Mutating a minibinder against a Pandoraea type III secretion protein

A single phenylalanine on a loop stands out in this otherwise helical site on the target, a type III secretion protein from Pandoraea (the sequence may be just one domain). Beside it runs a stretch of leucines, bordered by a tyrosine and several charged side chains. The binder is a minibinder of 65 residues. All structures and outcomes here are computational predictions, and none comes from an assay.

Target sequence: MLNQLLAIKRRRERNLHRALAALDDEARALSAREEALQRRREAVYGELRERTSQGGAFAPRALDTLRAELARLDSEGQALARERESVAAQRRELERTRVEQEAALRRNLREQEKLGLLAAESSDEA

Starting binder sequence: DMLDKAIEILQTIVPRADVSDPEQVDRIFDILDFVAGVARARGEPRSLRQVEELRRQLQRMIAAS

Backbone model:
Amino acid sequence: MLNQLLAIKRRRERNLHRALAALDDEARALSAREEALQRRREAVYGELRERTSQGGAFAPRALDTLRAELARLDSEGQALARERESVAAQRRELERTRVEQEAALRRNLREQEKLGLLAAESSDEA
Amino acid sequence: DMLDKAIEILQTIVPRADVSDPEQVDRIFDILDFVAGVARARGEPRSLRQVEELRRQLQRMIAAS
């Protein structure tokens, strides 16, 4: 009974570790996308700054392009922030589940230890 | 931050705007209004004030022309 309970808990713990690893991979991918977005933002700003310092870079088509790029960068940044929070929330929930299962396992093991101690005390009657 | 960089660009653009070119002016107002909308949505009152000041500066430049 105790070995079977431990085996069940160990399998569940392995499954949680795999799920956490997958979420960590997704978080790393999102961080890489965020870094690439930051580099693109800096490139766009650098190009515009250079053009405006030379004067005459304010054609309506160029301003339309700037507005569109700022809107896209803002939209992408918001989407990435939402996805990062979703991954973080899922990770927090999985960690809570793991802590609860470990606490339950520790309680079960203490109960079995207590039963063993009671059995040892009974052996003195002979 | 996107807001800070966008405001920096607008601080370069607004003083150099050709107020006799209504298409250029319209586009600069569009960008100002977009960035103000972002600042408002994020609850960034300092950034919003900066963009509103730039908007008022452009309006004054037009009135003086």

The starting design meets the target mainly through two helices. From the binder's first helix, Met2, Lys5, Ile9 and Ile13 lie along a path from target Asp74 and Leu70, past Tyr45 and Leu48, to the loop residue Phe58. The second helix runs back from target Phe58 to Asp74, presenting Gln24, Arg27, Ile31, Phe34, Val38 and Arg42. Each mutant is made from, and compared with, the working design, meaning the best one so far.

Binder Ile31 to Asp is predicted to be very harmful. Ile31, midway along the second helix, rests against target Leu63, Leu66 and the side chain of Arg67. With Asp there, no reliable bound structure emerges. The likely cost is trading a hydrocarbon for a carboxylate that must give up its water beside leucines. Ile31 stays.

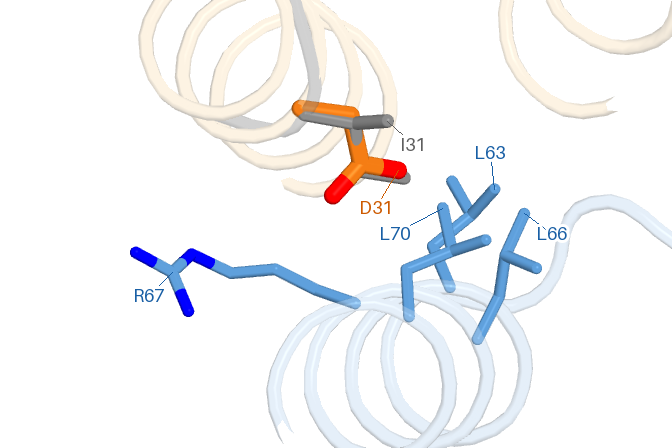
Binder Ile31 to Asp, overlaid on the working design's pose near target Leu63, Leu66, Arg67 and Leu70, with the old side chain gray, the new one orange and target residues blue. The close-ups each come from a single predicted structure, whose polar contacts are dashed; the text follows the consensus of the predictions, so the two can differ.

Binder Gln24 to Leu ranks far lower. Near the start of the second helix, Gln24 lies against target Phe58 and hydrogen bonds to its backbone. The mutant cannot be placed on the target with confidence. Leucine could suit an aromatic ring but cannot make that hydrogen bond, which suggests that the amide helps locate the binder on the loop. Gln24 is kept.

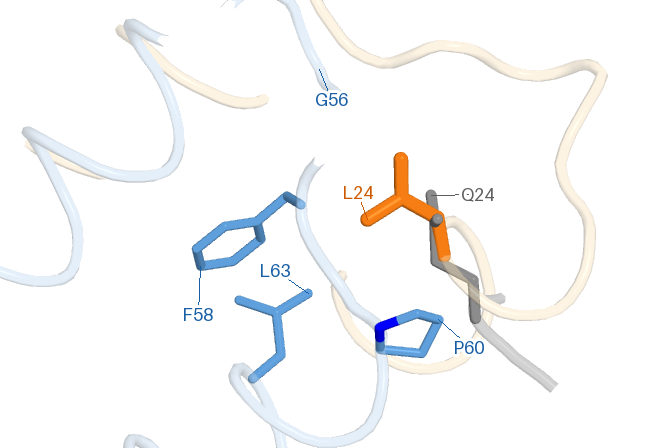
Binder Gln24 to Leu, with target Gly56, Phe58, Pro60 and Leu63.

Binder Ile28 to Leu is predicted to be harmless. On the second helix, Ile28 only grazes target Leu63, while Leu settles against it, and a salt bridge appears between binder Asp30 and target Arg67. These added contacts bring no clear advantage, so the mutation is not adopted.

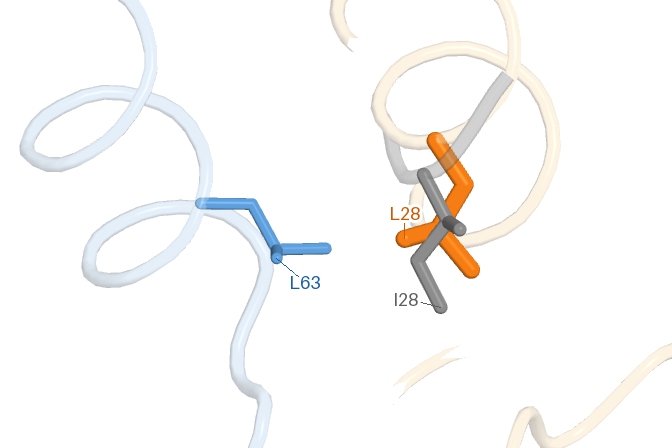
Binder Ile28 to Leu, with target Leu63.

Binder Glu8 to Gln leaves the ranking about where it was. Glu8, on the first helix, forms a salt bridge with target Arg49, which the neutral Gln scarcely reaches. The pair seems to be worth little, perhaps because water competes well for both charges. The working design keeps Glu8.

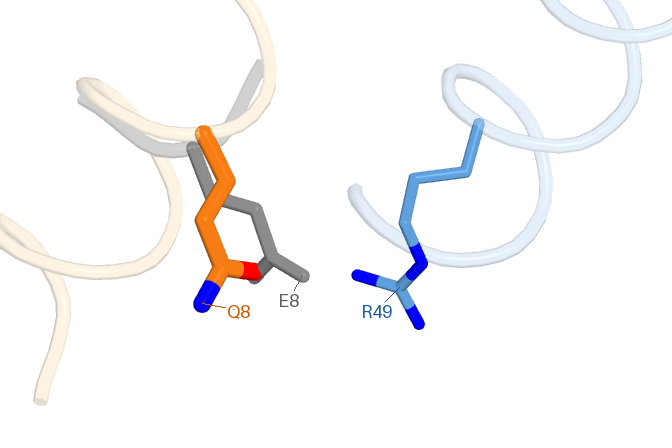
Binder Glu8 to Gln, with target Arg49.

Binder Glu23 to Arg is expected neither to help nor to hurt. Both side chains lean on target Pro60 from the start of the second helix, and in the mutant binder Ile9 also reaches target Leu66. Proline has no charge to match, which may be why reversing the charge matters so little. The mutation is set aside.

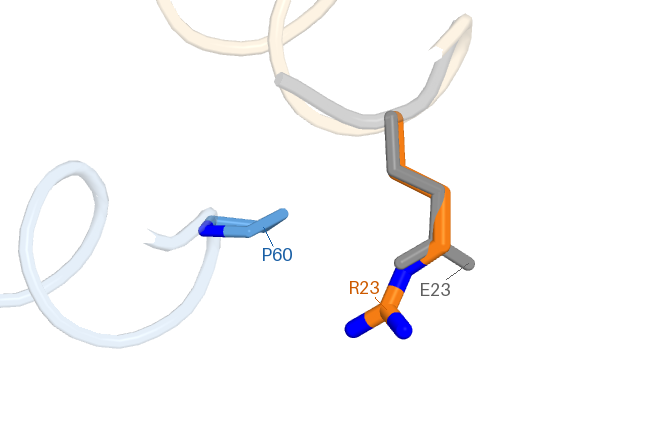
Binder Glu23 to Arg, with target Pro60.

Binder Ile9 to Tyr is predicted to weaken binding. From the middle of the first helix, Ile9 sits against target Tyr45 and Leu48. Tyr gives up both and meets target Thr52 and Leu66 instead. The long, rigid ring apparently does not fit the space that isoleucine fills, and its new partners do not make up the loss. Ile9 stays.

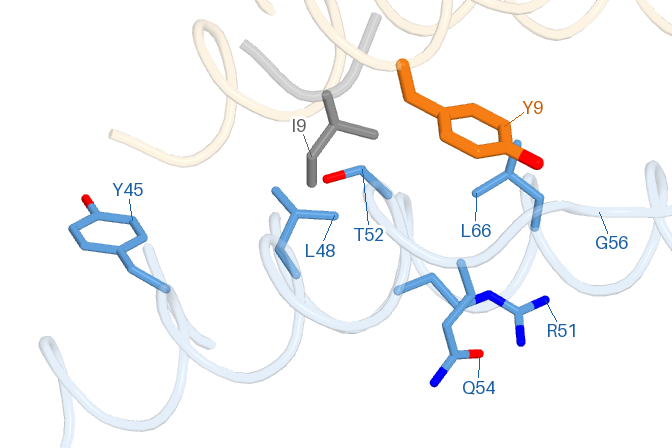
Binder Ile9 to Tyr, with target residues including Tyr45, Leu48, Thr52 and Leu66.

Binder Ile31 to Val ranks about level with the working design. One carbon shorter, Val only brushes target Leu63, Leu66, Arg67 and Leu70, while binder Ile13 picks up a contact with target Leu63. Set beside the Asp mutant, this suggests that staying nonpolar matters more here than filling the space exactly. With nothing gained, Ile31 is retained.

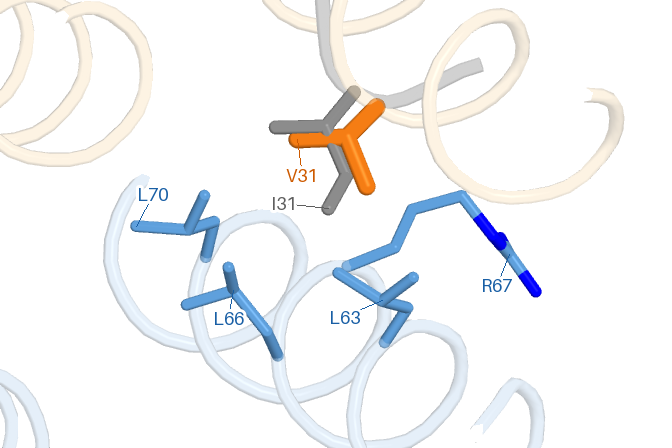
Binder Ile31 to Val, with target Leu63, Leu66, Arg67 and Leu70.

Binder Arg27 to Glu is predicted to destabilize the complex severely. Arg27, on the second helix, stretches across target Pro60 and Leu63 and forms a salt bridge with Asp64. The mutant has no dependable docked position. Glu is shorter and would face target Asp64 with a like charge, so lost packing, the lost bridge and repulsion could all contribute. Arg27 remains.

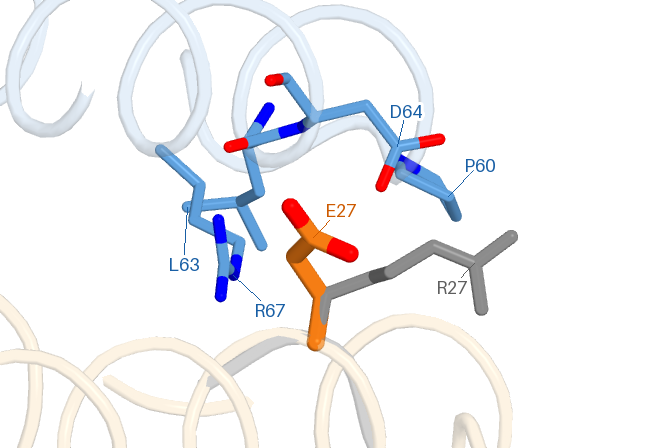
Binder Arg27 to Glu, overlaid on the working design's pose near target Pro60, Leu63, Asp64 and Arg67.

Binder Ile31 to Arg is expected to hurt a great deal. The isoleucine's fit against target Leu63, Leu66 and Arg67 gives way to a complex too uncertain to read. Arg would bring bulk among the leucines and a positive charge near target Arg67. Since Asp also ranks far lower, this patch seems to reject charge of either sign. The mutant is dropped.

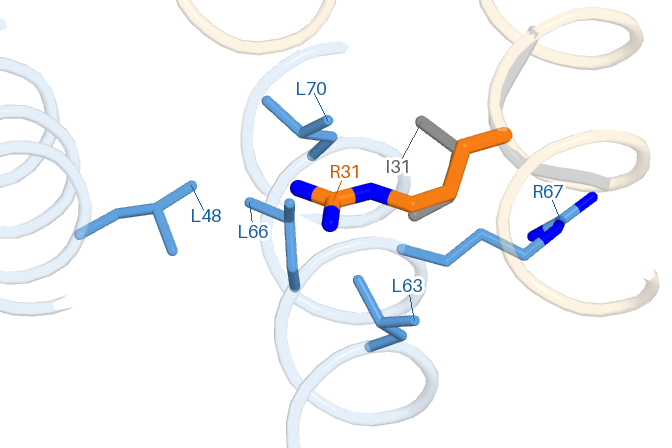
Binder Ile31 to Arg, overlaid on the working design's pose near target Leu48, Leu63, Leu66, Arg67 and Leu70.

Binder Lys5 to Arg is predicted to be neutral. Lys5, early in the first helix, lies on target Tyr45 with its positive charge close to that of target Arg49. Arg reproduces both the contact and the potential repulsion, so the chemistry is much as before. It is not carried forward.

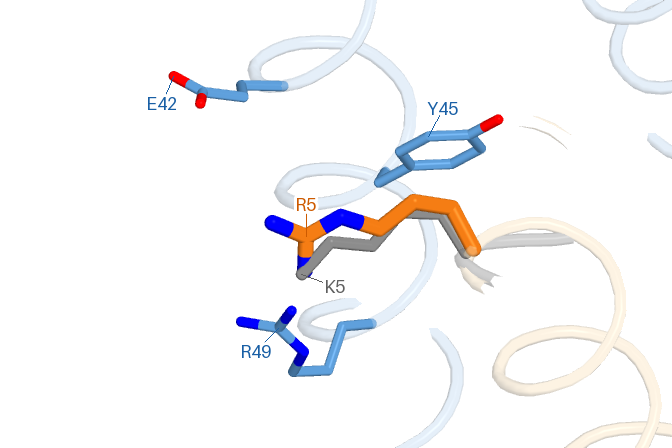
Binder Lys5 to Arg, with target Glu42, Tyr45 and Arg49.

Binder Ile31 to Asn ranks much lower. Where Ile covers target Leu63, Leu66 and Arg67, Asn yields no trustworthy arrangement of the two proteins. Asn is uncharged and not far from Val in size, so polarity alone appears enough to upset this spot, presumably because leucine side chains offer an amide no hydrogen bonds. Ile31 stays.

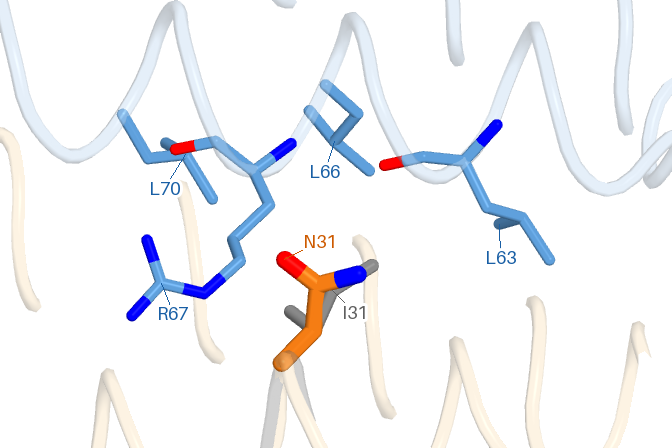
Binder Ile31 to Asn, overlaid on the working design's pose near target Leu63, Leu66, Arg67 and Leu70.

Binder Glu23 to Lys is predicted to leave binding essentially unchanged. Lys touches target Pro60 just as Glu and Arg do. The carbon stem that all of them share probably supplies the contact, whatever charge sits at the tip. The working design is still the starting sequence.

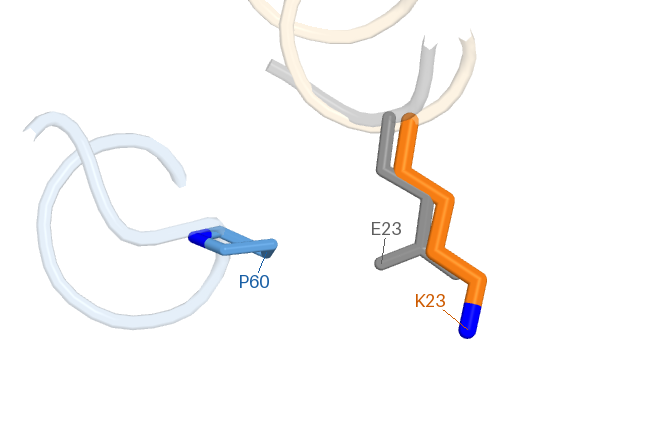
Binder Glu23 to Lys, with target Pro60.

Binder Lys5 to Phe is predicted to strengthen binding. Lys lies on target Tyr45 near Arg49, whereas Phe keeps Tyr45 and extends to Arg41, Val44, Leu70 and Leu73. The ring plausibly fills a largely nonpolar hollow between the target helices, and it also removes the like-charge pairing. Elsewhere, binder Ile9 gains target Leu66 and binder Thr12 gains target Leu48, while binder Ala6 leaves target Leu70. Binder Arg16 swaps its hydrogen bond to the backbone of target Thr52 for simple packing. This mutant becomes the working design.

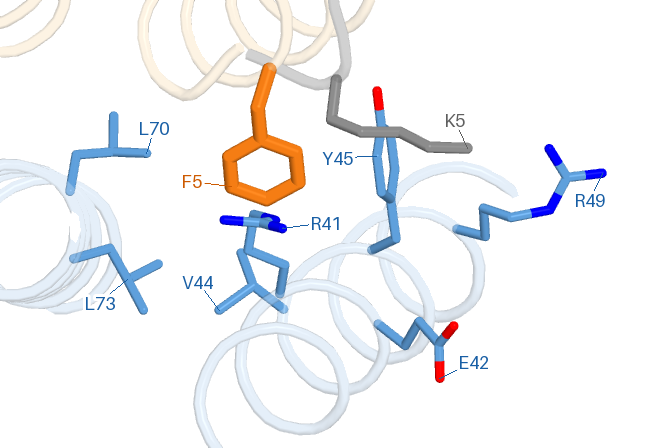
Binder Lys5 to Phe, with target Arg41, Glu42, Val44, Tyr45, Arg49, Leu70 and Leu73.

Binder Arg27 to Thr is predicted to be strongly harmful. The arginine's contacts with target Pro60, Leu63 and Asp64 are replaced by no convincing binding mode, even with binder Phe5 present. Thr carries no charge, so repulsion is not needed to explain a loss here. What both Thr and Glu lack is the long reach and the positive partner for target Asp64. Arg27 is kept.

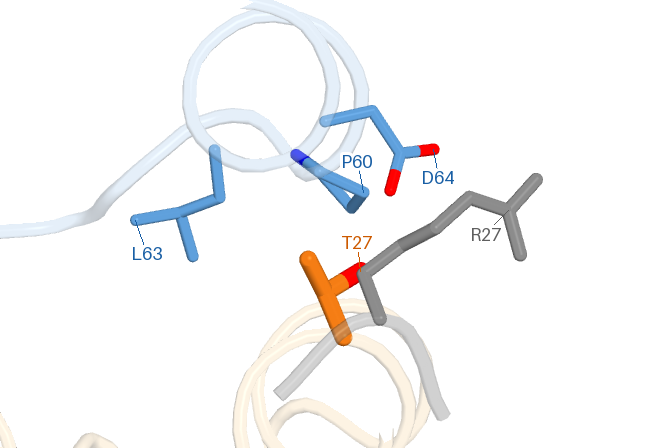
Binder Arg27 to Thr, with target Pro60, Leu63 and Asp64.

Binder Ile13 to Tyr is predicted to weaken binding greatly. At the end of the first helix, Ile13 touches target Leu48 and Phe58, while Tyr keeps Phe58 but exchanges Leu48 for Thr52. Binder Thr12 makes the same exchange, and binder Phe5 loses target Arg41. The large ring may be nudging the helix out of its seat. Binder Glu8 regains its salt bridge to target Arg49, and binder Asp30 moves away from the like charge of target Asp64, but these do not compensate. Ile13 stays.

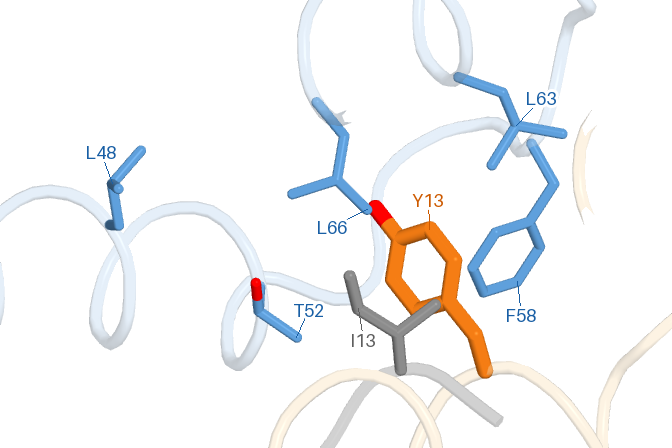
Binder Ile13 to Tyr, with target Leu48, Thr52, Phe58, Leu63 and Leu66.

Binder Met2 to Phe ranks higher. In the working design, Met2 meets target Leu73 and Asp74 from the start of the first helix. Phe holds both and adds Leu70, next to the area covered by binder Phe5. A broad ring probably shields these leucines better than the slim, flexible methionine does. The working design now carries both Phe2 and Phe5.

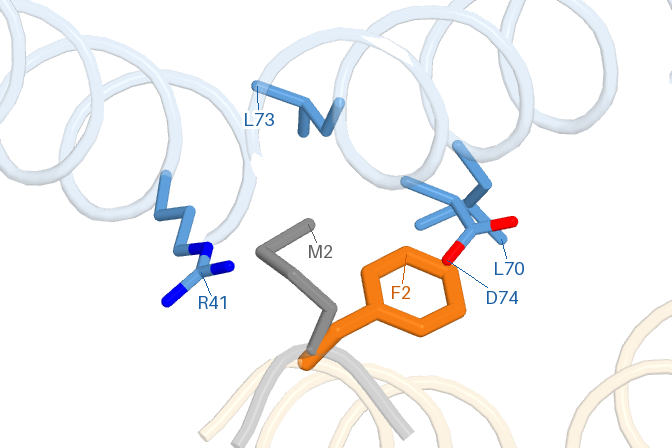
Binder Met2 to Phe, with target Arg41, Leu70, Leu73 and Asp74.

Binder Phe5 to Pro is expected to hurt. Phe spans target Arg41, Val44, Tyr45, Leu70 and Leu73, but Pro makes only a glancing contact with Tyr45. Binder Thr12 also loses target Leu48, and binder Asp30 drifts from target Asp64. The emptied hollow is a likely cause, and proline, having no backbone NH, may disturb the helix as well. Phe5 is retained.

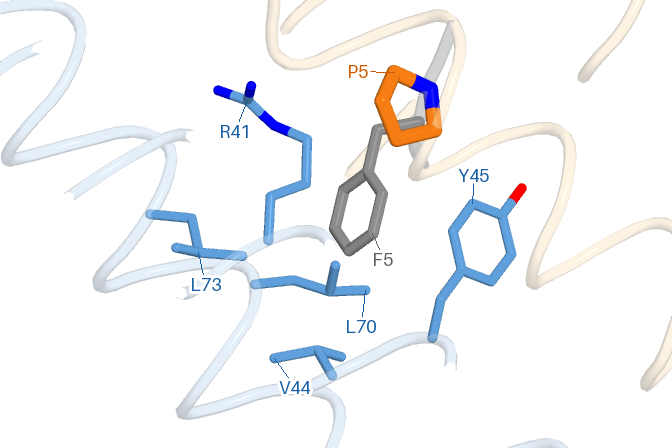
Binder Phe5 to Pro, with target Arg41, Val44, Tyr45, Leu70 and Leu73.

Binder Val38 to Tyr is predicted to destabilize the complex. Late in the second helix, Val38 rests on target Asp74. Tyr keeps that contact and adds a hydrogen bond to it, and binder Arg16 recovers its bond to the backbone of target Thr52. However, binder Arg42 loses its salt bridge to target Asp74, binder Phe2 loses target Leu73, and binder Ile31 loses target Leu66. The bulky ring seems to displace more than it adds, and Val38 stays.

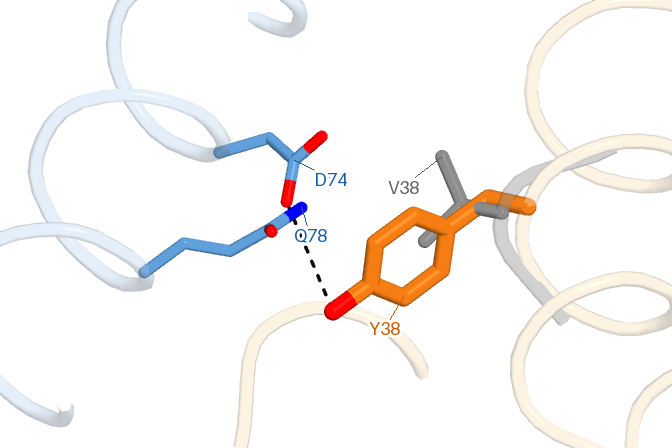
Binder Val38 to Tyr, with target Asp74 and Gln78.

Binder Thr12 to Ile ranks about the same. Thr12, on the first helix, touches target Leu48, whereas Ile only skims target Thr52. A salt bridge also appears between binder Asp1 and target Arg41. The more hydrophobic side chain finds no added packing, which may be why it earns nothing, and it is not adopted.

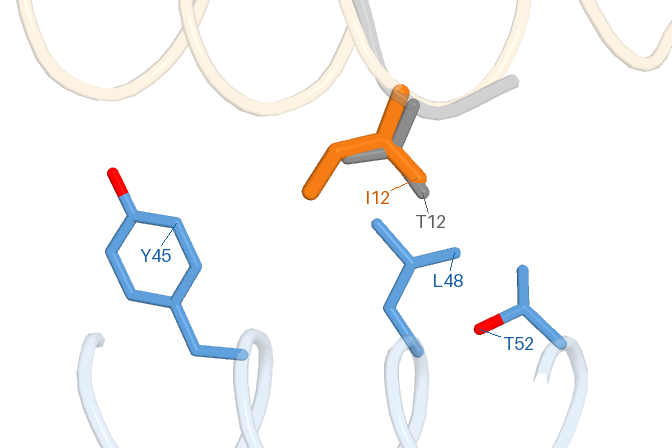
Binder Thr12 to Ile, with target Tyr45, Leu48 and Thr52.

The best design overall is the starting binder with Lys5 to Phe and Met2 to Phe. It ranks far higher than the start, and its interface is predicted with confidence.

Final binder sequence: DFLDFAIEILQTIVPRADVSDPEQVDRIFDILDFVAGVARARGEPRSLRQVEELRRQLQRMIAAS

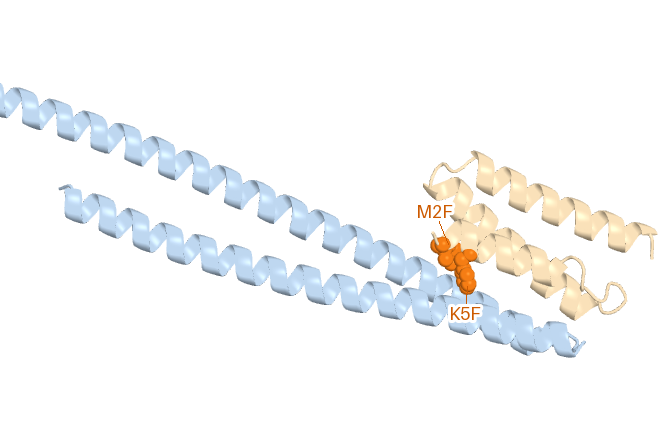
The whole final complex, with the target pale blue, the binder pale orange and the side chains that differ from the start as orange spheres.

On this target, the predictions favor a nonpolar core with side chains sized to each spot. Phenylalanine suits binder position 5, between target Val44, Tyr45, Leu70 and Leu73, and position 2, over target Leu70 and Leu73. Binder positions 9 and 13, near target Leu48, favor compact isoleucine over tyrosine. Position 31 needs a hydrophobic side chain such as Ile or Val against target Leu63 and Leu66.

The predictions also favor keeping two polar anchors, binder Gln24 with its hydrogen bond to the backbone of target Phe58, and binder Arg27 with its long reach and salt bridge to target Asp64. Binder Val38 is best left small, leaving Arg42 paired with target Asp74. Binder positions 8, 12, 23 and 28 tolerate the substitutions tried without a clear gain. The changes to avoid are polar or charged groups at binder position 31, tyrosine at 9, 13 or 38, proline at 5, and the loss of either anchor.